# Side-chain substitutions in a minibinder against HslJ

The site studied on the heat shock protein HslJ from Marinimicrobium mixes charged and aromatic side chains on β-strands with polar and nonpolar loop residues. A binder to such a surface has to cover nonpolar atoms without leaving charges or backbone groups unpaired. All structures and binding effects described here were computed, and none was measured.

Target sequence: MRRTMRAFKTLALMALALSAVTACQSFRTAAEQQSGPSLSEFQGSWRVVALSGDELDSSSHAFVEFSEPPRLTGNGGCNRFFGVYQYDESGLRIDSSLGSTRMACAAPVMAQEARMFELLPQAIAVQLTGSDVLVLKDADGTELLRATRQP

Starting 64-residue binder: GPYPYYPPPYYKGDYFYFYFENSKTGKKYKVRIPKDDPKFDDYNSYFDNFYDYLPYEYYYEEVA

Computed backbone of the complex, before any changes:
Amino acid sequence: MRRTMRAFKTLALMALALSAVTACQSFRTAAEQQSGPSLSEFQGSWRVVALSGDELDSSSHAFVEFSEPPRLTGNGGCNRFFGVYQYDESGLRIDSSLGSTRMACAAPVMAQEARMFELLPQAIAVQLTGSDVLVLKDADGTELLRATRQP
Amino acid sequence: GPYPYYPPPYYKGDYFYFYFENSKTGKKYKVRIPKDDPKFDDYNSYFDNFYDYLPYEYYYEEVA
Repeated sequence: MRRTMRAFKTLALMALALSAVTACQSFRTAAEQQSGPSLSEFQGSWRVVALSGDELDSSSHAFVEFSEPPRLTGNGGCNRFFGVYQYDESGLRIDSSLGSTRMACAAPVMAQEARMFELLPQAIAVQLTGSDVLVLKDADGTELLRATRQP
Repeated sequence: GPYPYYPPPYYKGDYFYFYFENSKTGKKYKVRIPKDDPKFDDYNSYFDNFYDYLPYEYYYEEVA
């Protein structure tokens, strides 16, 4: 049961509150039923194909790997990186403190990498399509990163 | 501003070396791993499991 109202009061007084609680519970239920995949469904290695809707060059090997929490690793196109993530009912959280190597690559690759590292910590939501396409979104539902599963 | 770039990961003597930077603090580290460390198969394997090494300061030191 729920509700919320001091349930110890009376069931009759809760009838109207039950309607209000139903609206709140619907919001919370929708948030929980905001159906990000389960952790086991999106764990794995994901080749990044777009950042903020801008498709990457087909030669890019940028990727993210969601291992057993809290391990987030990958490559931004030039440098390997690692970070900390958590995933629960509130969604995805990636710590903004990423560790990375600092090698030099061509300027367009460096720009792509910097963009990816800027976008990753903004991710709140995970969307998975047909187990093969991962989309990370911010709090407003805006696509930050799109990736395809890789071995 | 432009950070100095570090060399790619490399072997020297009995060790494997690489550098990394924490993006939040800006602190830089040099990592030194014995080539015969049983946790270390190659750079990618080590890096994928790097969090298992973080409690052991003897693998890395902060650099200027």

Substitutions always refer to the binder. Each trial was built on the current lead, initially the starting design, and compared with it. Substitutions were carried forward only where stated.

## The helix and second strand

Trial 1 placed two tryptophans in the binder's helix, N44W/D52W. The original contacts were unknown because the starting design had no dependable pose. The variant ranked worse and also lacked one, leaving no structural explanation.

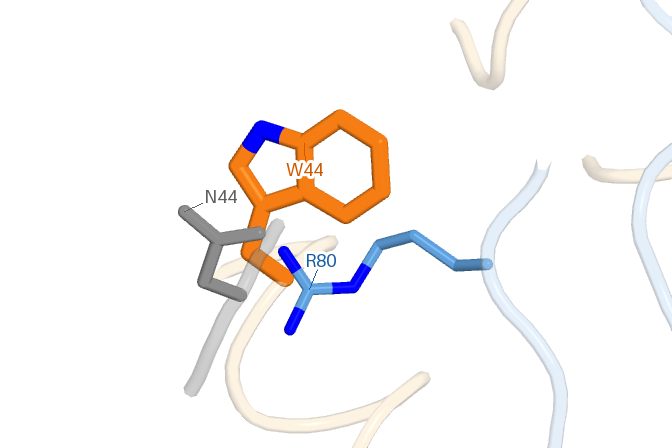
N44W is shown near target R80, with the old side chain gray, the new one orange and target residues blue. In every panel, a dashed line is a polar contact in that particular model; the text follows the consensus of the predictions, so the two can differ.

Trial 2 combined E21K in the second strand with F47I/F50Y in the helix, again without known contacts. These changes were predicted to be harmful, and the binder's placement remained unresolved.

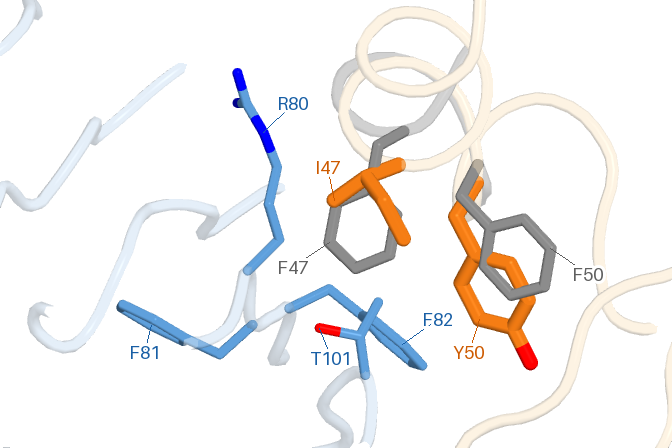
F47I/F50Y is shown with target R80, F81, F82 and T101.

Trial 3 introduced E21V/N44D into the same unplaced design. It ranked better and became the current lead. Binder V21 formed a backbone-to-backbone hydrogen bond with target S100 and packed against target R102, while binder D44 made a salt bridge with target R80. Valine's preference for strands and the new charge pair may both have helped settle the pose.

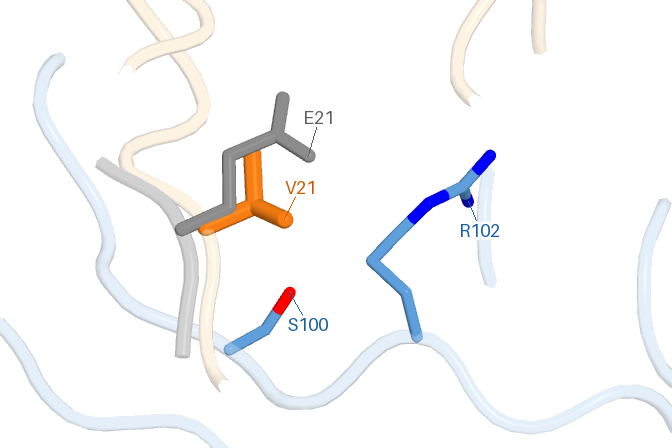
E21V is shown with target S100 and R102.

## Contacts around target F82 and R102

Trial 4 tested Y6F/F20T/Y43H. Binder Y6 had packed against target R102 and hydrogen-bonded to its backbone, while binder F20 and Y43 lay against target F82 and R80, respectively. The model judged the variant far less likely to bind. No reliable pose remained, possibly because threonine offered the target's phenyl ring a small, polar partner.

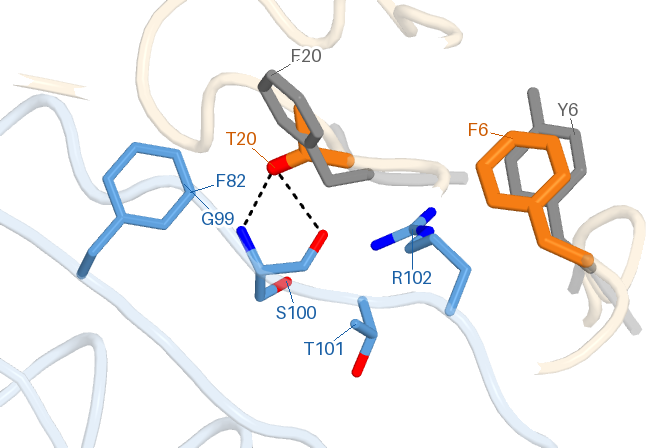
F20T and Y6F are shown with target F82, S100 and R102.

In trial 5, F18L/D48Q/N49Q/Y51F, binder F18 and N49 had only grazed target T101 and R71. Binder D48 had paired with target R80 but lay near the like-charged E65. Binder Y51 had packed against target R71 and V84 and hydrogen-bonded to the G83 and V84 backbone. The set ranked worse and could not be placed with confidence. Removing a charge pair and a hydroxyl together may have outweighed any relief of repulsion.

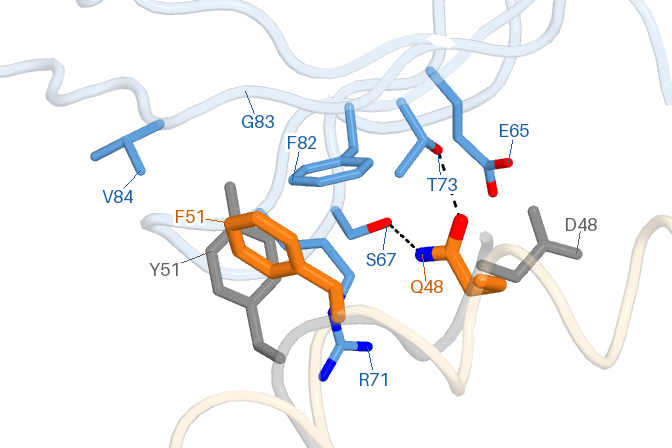
Y51F and D48Q are shown with target E65, R71, G83 and V84.

Trial 6, P8I/F18L/Y19D/Y51W, revisited binder positions 18 and 51. It also replaced P8, which rested on target M103, and Y19, which brushed target S100–R102. The combination was predicted to be very harmful. The pose became uncertain, perhaps because the proline had shaped its loop or aspartate suited the strand poorly.

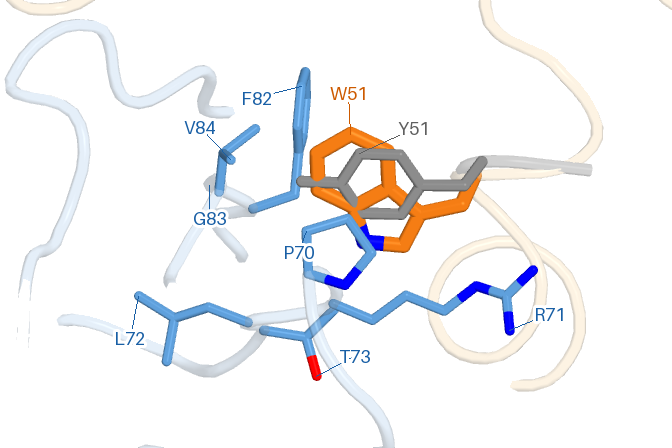
Y51W is shown with target R71, G83 and V84.

Trial 7 made Y19R/Y43R/F50R/Y51F, replacing binder aromatics that touched target S100–R102, R80, F82 and R71/V84, respectively. It ranked far worse, with no convincing pose. Three added arginines plausibly met repulsion on this arginine-bearing surface.

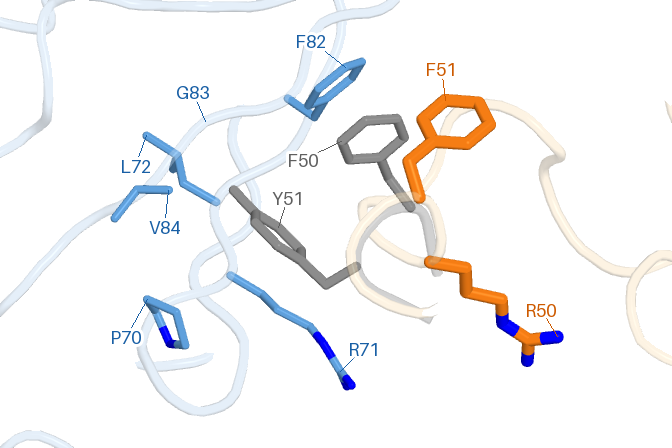
Y51F and F50R are shown with target R71, F82 and V84.

Trial 8, V21Y/D44Y/Y51R, altered the strand contact with target S100 and R102, the salt bridge to target R80 and the tyrosine against target R71. Binding was far less likely by the model, and the placement was lost. The variant had given up both residues gained in trial 3 and may have set like charges together at target R71.

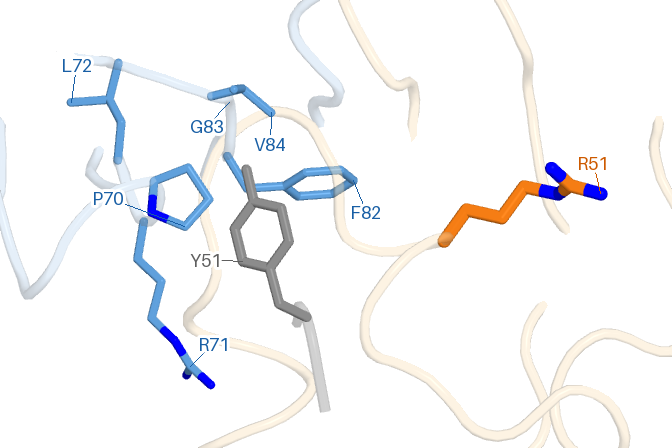
Y51R, superposed on the earlier design's pose, is shown with target R71, G83 and V84.

Trial 9 paired V21R, at the valine against target R102, with D48H, at the aspartate between target E65 and R80. This pair ranked far worse and gave no trustworthy pose. Arginine facing arginine was a plausible cause, though it was not isolated.

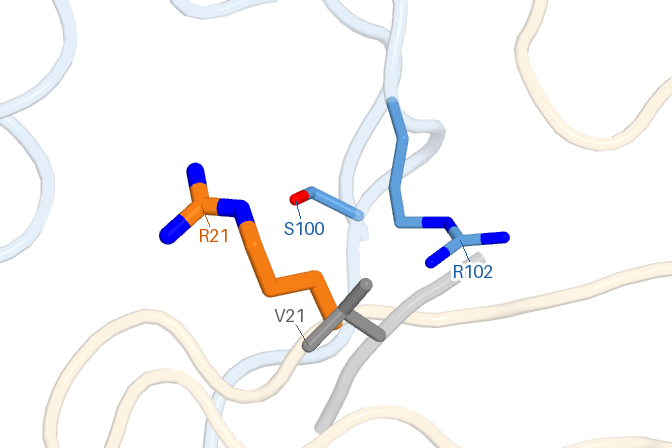
V21R is shown with target S100 and R102.

## The N-terminal loop and the helix face

Trial 10 was Y3W/Y5F/D48Y/F50Y. Binder Y3 had made a backbone hydrogen bond to target R102, and binder Y5 had covered target M103, A104 and M110. Binder D48 had paired with target R80, and binder F50 had touched target F82. The prediction was strongly harmful. Without a dependable pose, the cost could not be assigned among the aromatic exchanges and the lost charge.

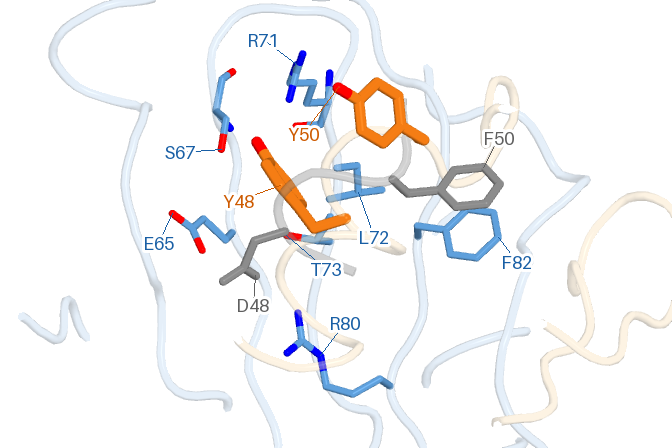
D48Y/F50Y, superposed on the earlier design's pose, is shown with target E65, R80 and F82.

Trial 11 rebuilt the helix face with Y43E/D48R/F50M/Y51I, whose original residues had met target R80, E65/R80, F82 and R71/G83/V84, respectively. It ranked better and became the current lead. Binder R48 now formed a salt bridge with target E65, so turning repulsion into attraction was a likely contributor. Binder M50 kept the contact with target F82, joined by binder L54, and binder I51 packed against target P70 and R71. Binder E43 made no lasting contact. The hydrogen bonds of the former Y51 were thus dispensable in this combination.

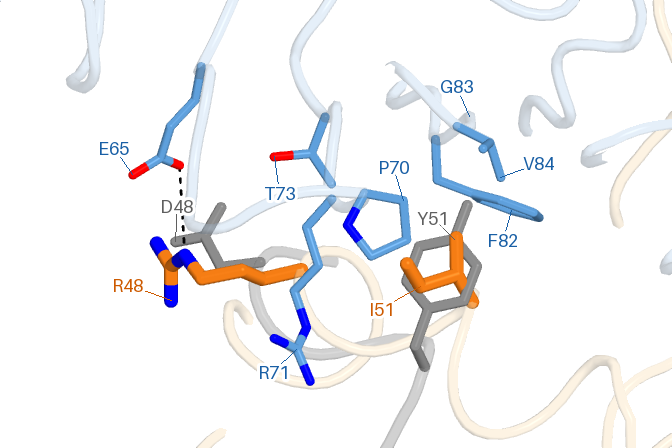
Y51I and D48R are shown with target E65, P70, R71 and V84.

Trial 12 tested K24L/F47P/R48Y. Binder K24 had touched target S97, binder F47 had lain against target R80 and T101, and binder R48 had paired with target E65. By the model, the result was much less likely to bind and had no settled pose. Proline probably disturbed the helix, and tyrosine could not supply the charge pair.

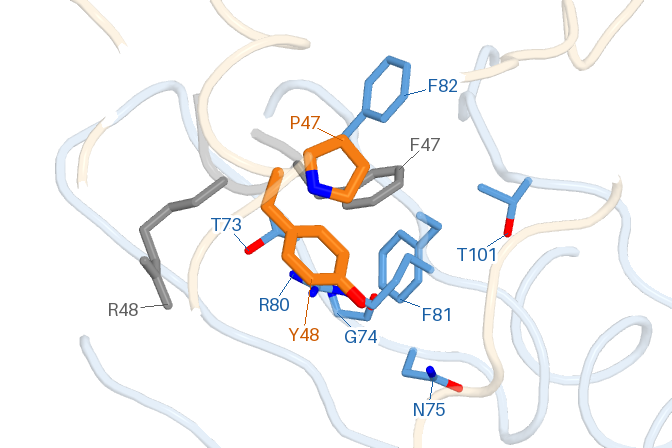
R48Y and F47P, superposed on the earlier design's pose, are shown with target T73, R80, F82 and T101.

Trial 13, P8M/K27M, changed the proline against target M103 and a third-strand lysine with no persistent target contact. It ranked far worse, and the pose was lost. Methionine could have preserved nonpolar contact, so proline's rigidity may have mattered, although K27M could also have contributed.

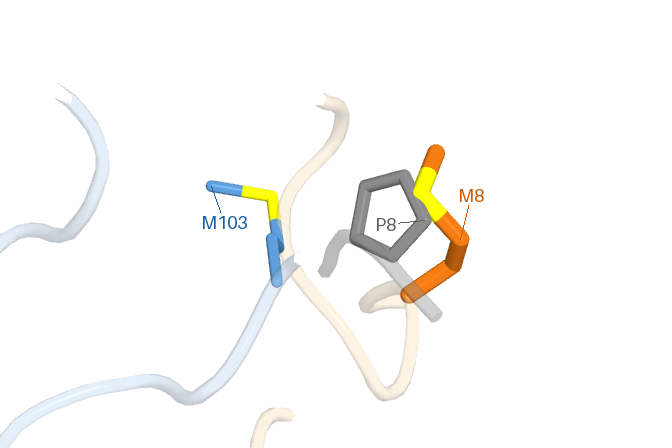
P8M, superposed on the earlier design's pose, is shown with target M103.

## The strand edge and adjoining loop

In trial 14, F18Q/F20H/Y29A, binder F18 had skimmed target T101, binder F20 had packed against target F82 and S100, and binder Y29 had made no regular contact. The set was predicted to be very harmful and left the placement uncertain. Histidine may have been too polar for position 20, or truncating Y29 may have weakened the binder's fold.

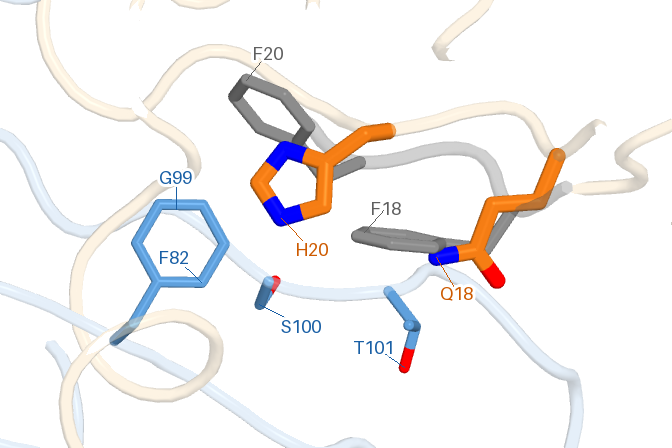
F20H and F18Q, superposed on the earlier design's pose, are shown with target F82, S100 and T101.

Trial 15 introduced Y3L/F20V/S23L. Binder Y3 had by then only brushed target R102, and binder F20 lay against target F82 and S100. Binder S23 had touched target L98 and hydrogen-bonded to the S96 and L98 backbone. The variant ranked far better and became the current lead.

Binder L23 kept the backbone pairing with target L98 and packed against target L98, S100 and F117, while binder V20 retained the phenylalanine's partners. Binder L3 packed against target R102 and bonded to it through the backbone. Binder Y6 lost its packing there, and binder Y5 regained target M110. Broader nonpolar burial at position 23 was an attractive explanation, but no substitution was tested alone.

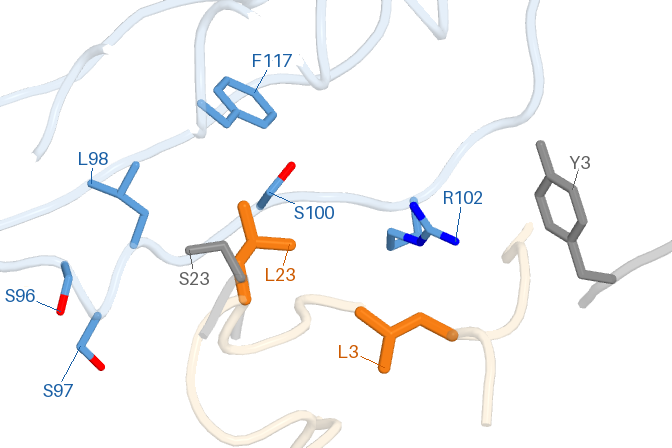
S23L and Y3L are shown with target S96, L98, S100, R102 and F117.

## The helix and its surroundings

Trial 16 made K24Q/F47V/R48Q. Binder K24 had contacted target S96 and S97, and binder F47 target R80 and T101. Binder R48 had paired with target E65 and made a backbone hydrogen bond to target R71. The model found binding far less likely. Binder Q24 kept its contacts, but binder Q48 merely packed against target T73. Binder V47 touched target R80 and F82 without reaching T101, and binder I51 shifted from target R71 to F82. The lost salt bridge and smaller side chain at 47 were the likeliest causes.

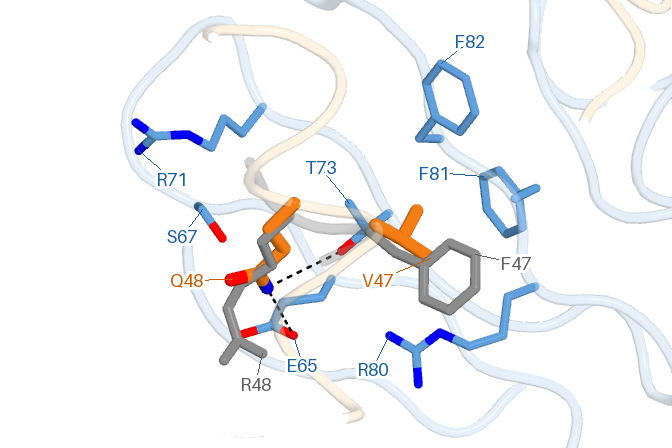
F47V/R48Q is shown with target E65, T73, R80 and F82.

Trial 17, F18Q/Y46L/E57P, changed three residues with no sustained target contact in the current lead. It was predicted to be helpful and was carried forward. Binder Q18 only grazed target T101 and the other two stayed clear, so the contacts did not explain the gain.

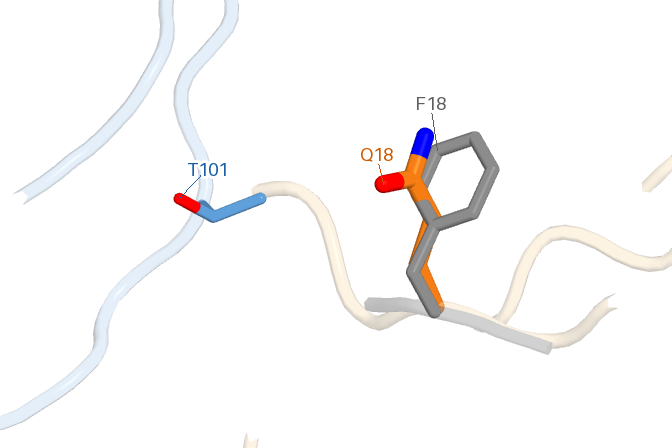
F18Q is shown with target T101.

Trial 18 tested V20L/D44G/F47Q. Binder V20 had packed against target F82 and S100, binder D44 had paired with target R80, and binder F47 had spanned target R80, F81, F82 and T101. The design ranked far worse. Binder L20 touched target F82 and T101, but G44 made no stable contact and Q47 only brushed the target. Binder R48, I51 and L54 also lost contacts, suggesting that the helix had loosened without its acid and aromatic ring.

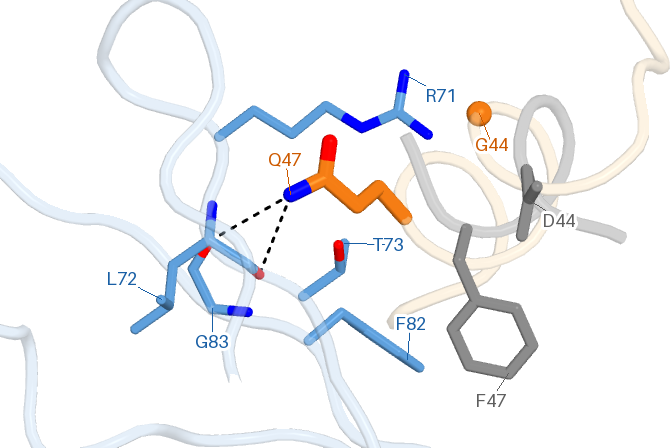
F47Q and D44G are shown with target R71, T73 and F82, with the old binder superposed on the new pose.

## What the site favored

The best design came from trial 17 and accumulated the substitutions of trials 3, 11, 15 and 17. It ranked far better than the start and had a confidently predicted interface.

Final sequence: GPLPYYPPPYYKGDYFYQYVVNLKTGKKYKVRIPKDDPKFDDEDSLFRNMIDYLPYPYYYEEVA

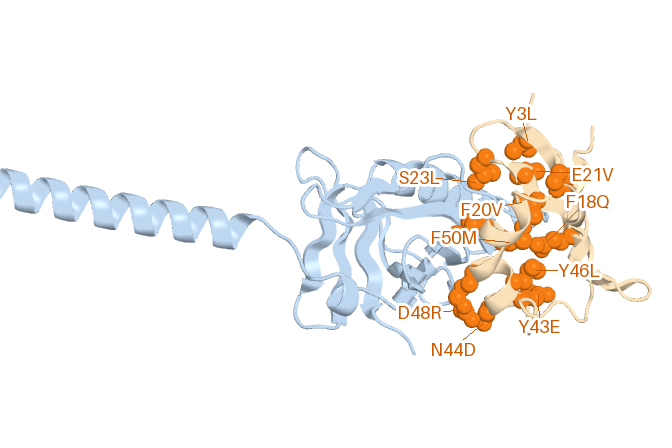
The whole final complex is shown with the target pale blue, the binder pale orange and side chains that differ from the start as orange spheres.

The predictions favored a helix with matched charges: binder D44 opposite target R80, binder R48 opposite target E65 and binder D52 opposite target R71. They also favored nonpolar cover for target F82 from binder V20, F47, M50 and L54, with binder I51 against target P70, R71 and V84.

Along the target's 96–104 loop, the preferred design paired backbones through binder Y6, V21 and L23. Leucine at 23 reached target F117, binder K24 hydrogen-bonded to target S96, and binder L3, Y5 and P8 together covered target R102–A104 and M110.

The predictions disfavored sets that removed the charges at binder positions 44 or 48, replaced F47 or P8, made position 20 polar, or put large or basic side chains at 21. Because every trial combined substitutions, these preferences at individual positions remained inferences.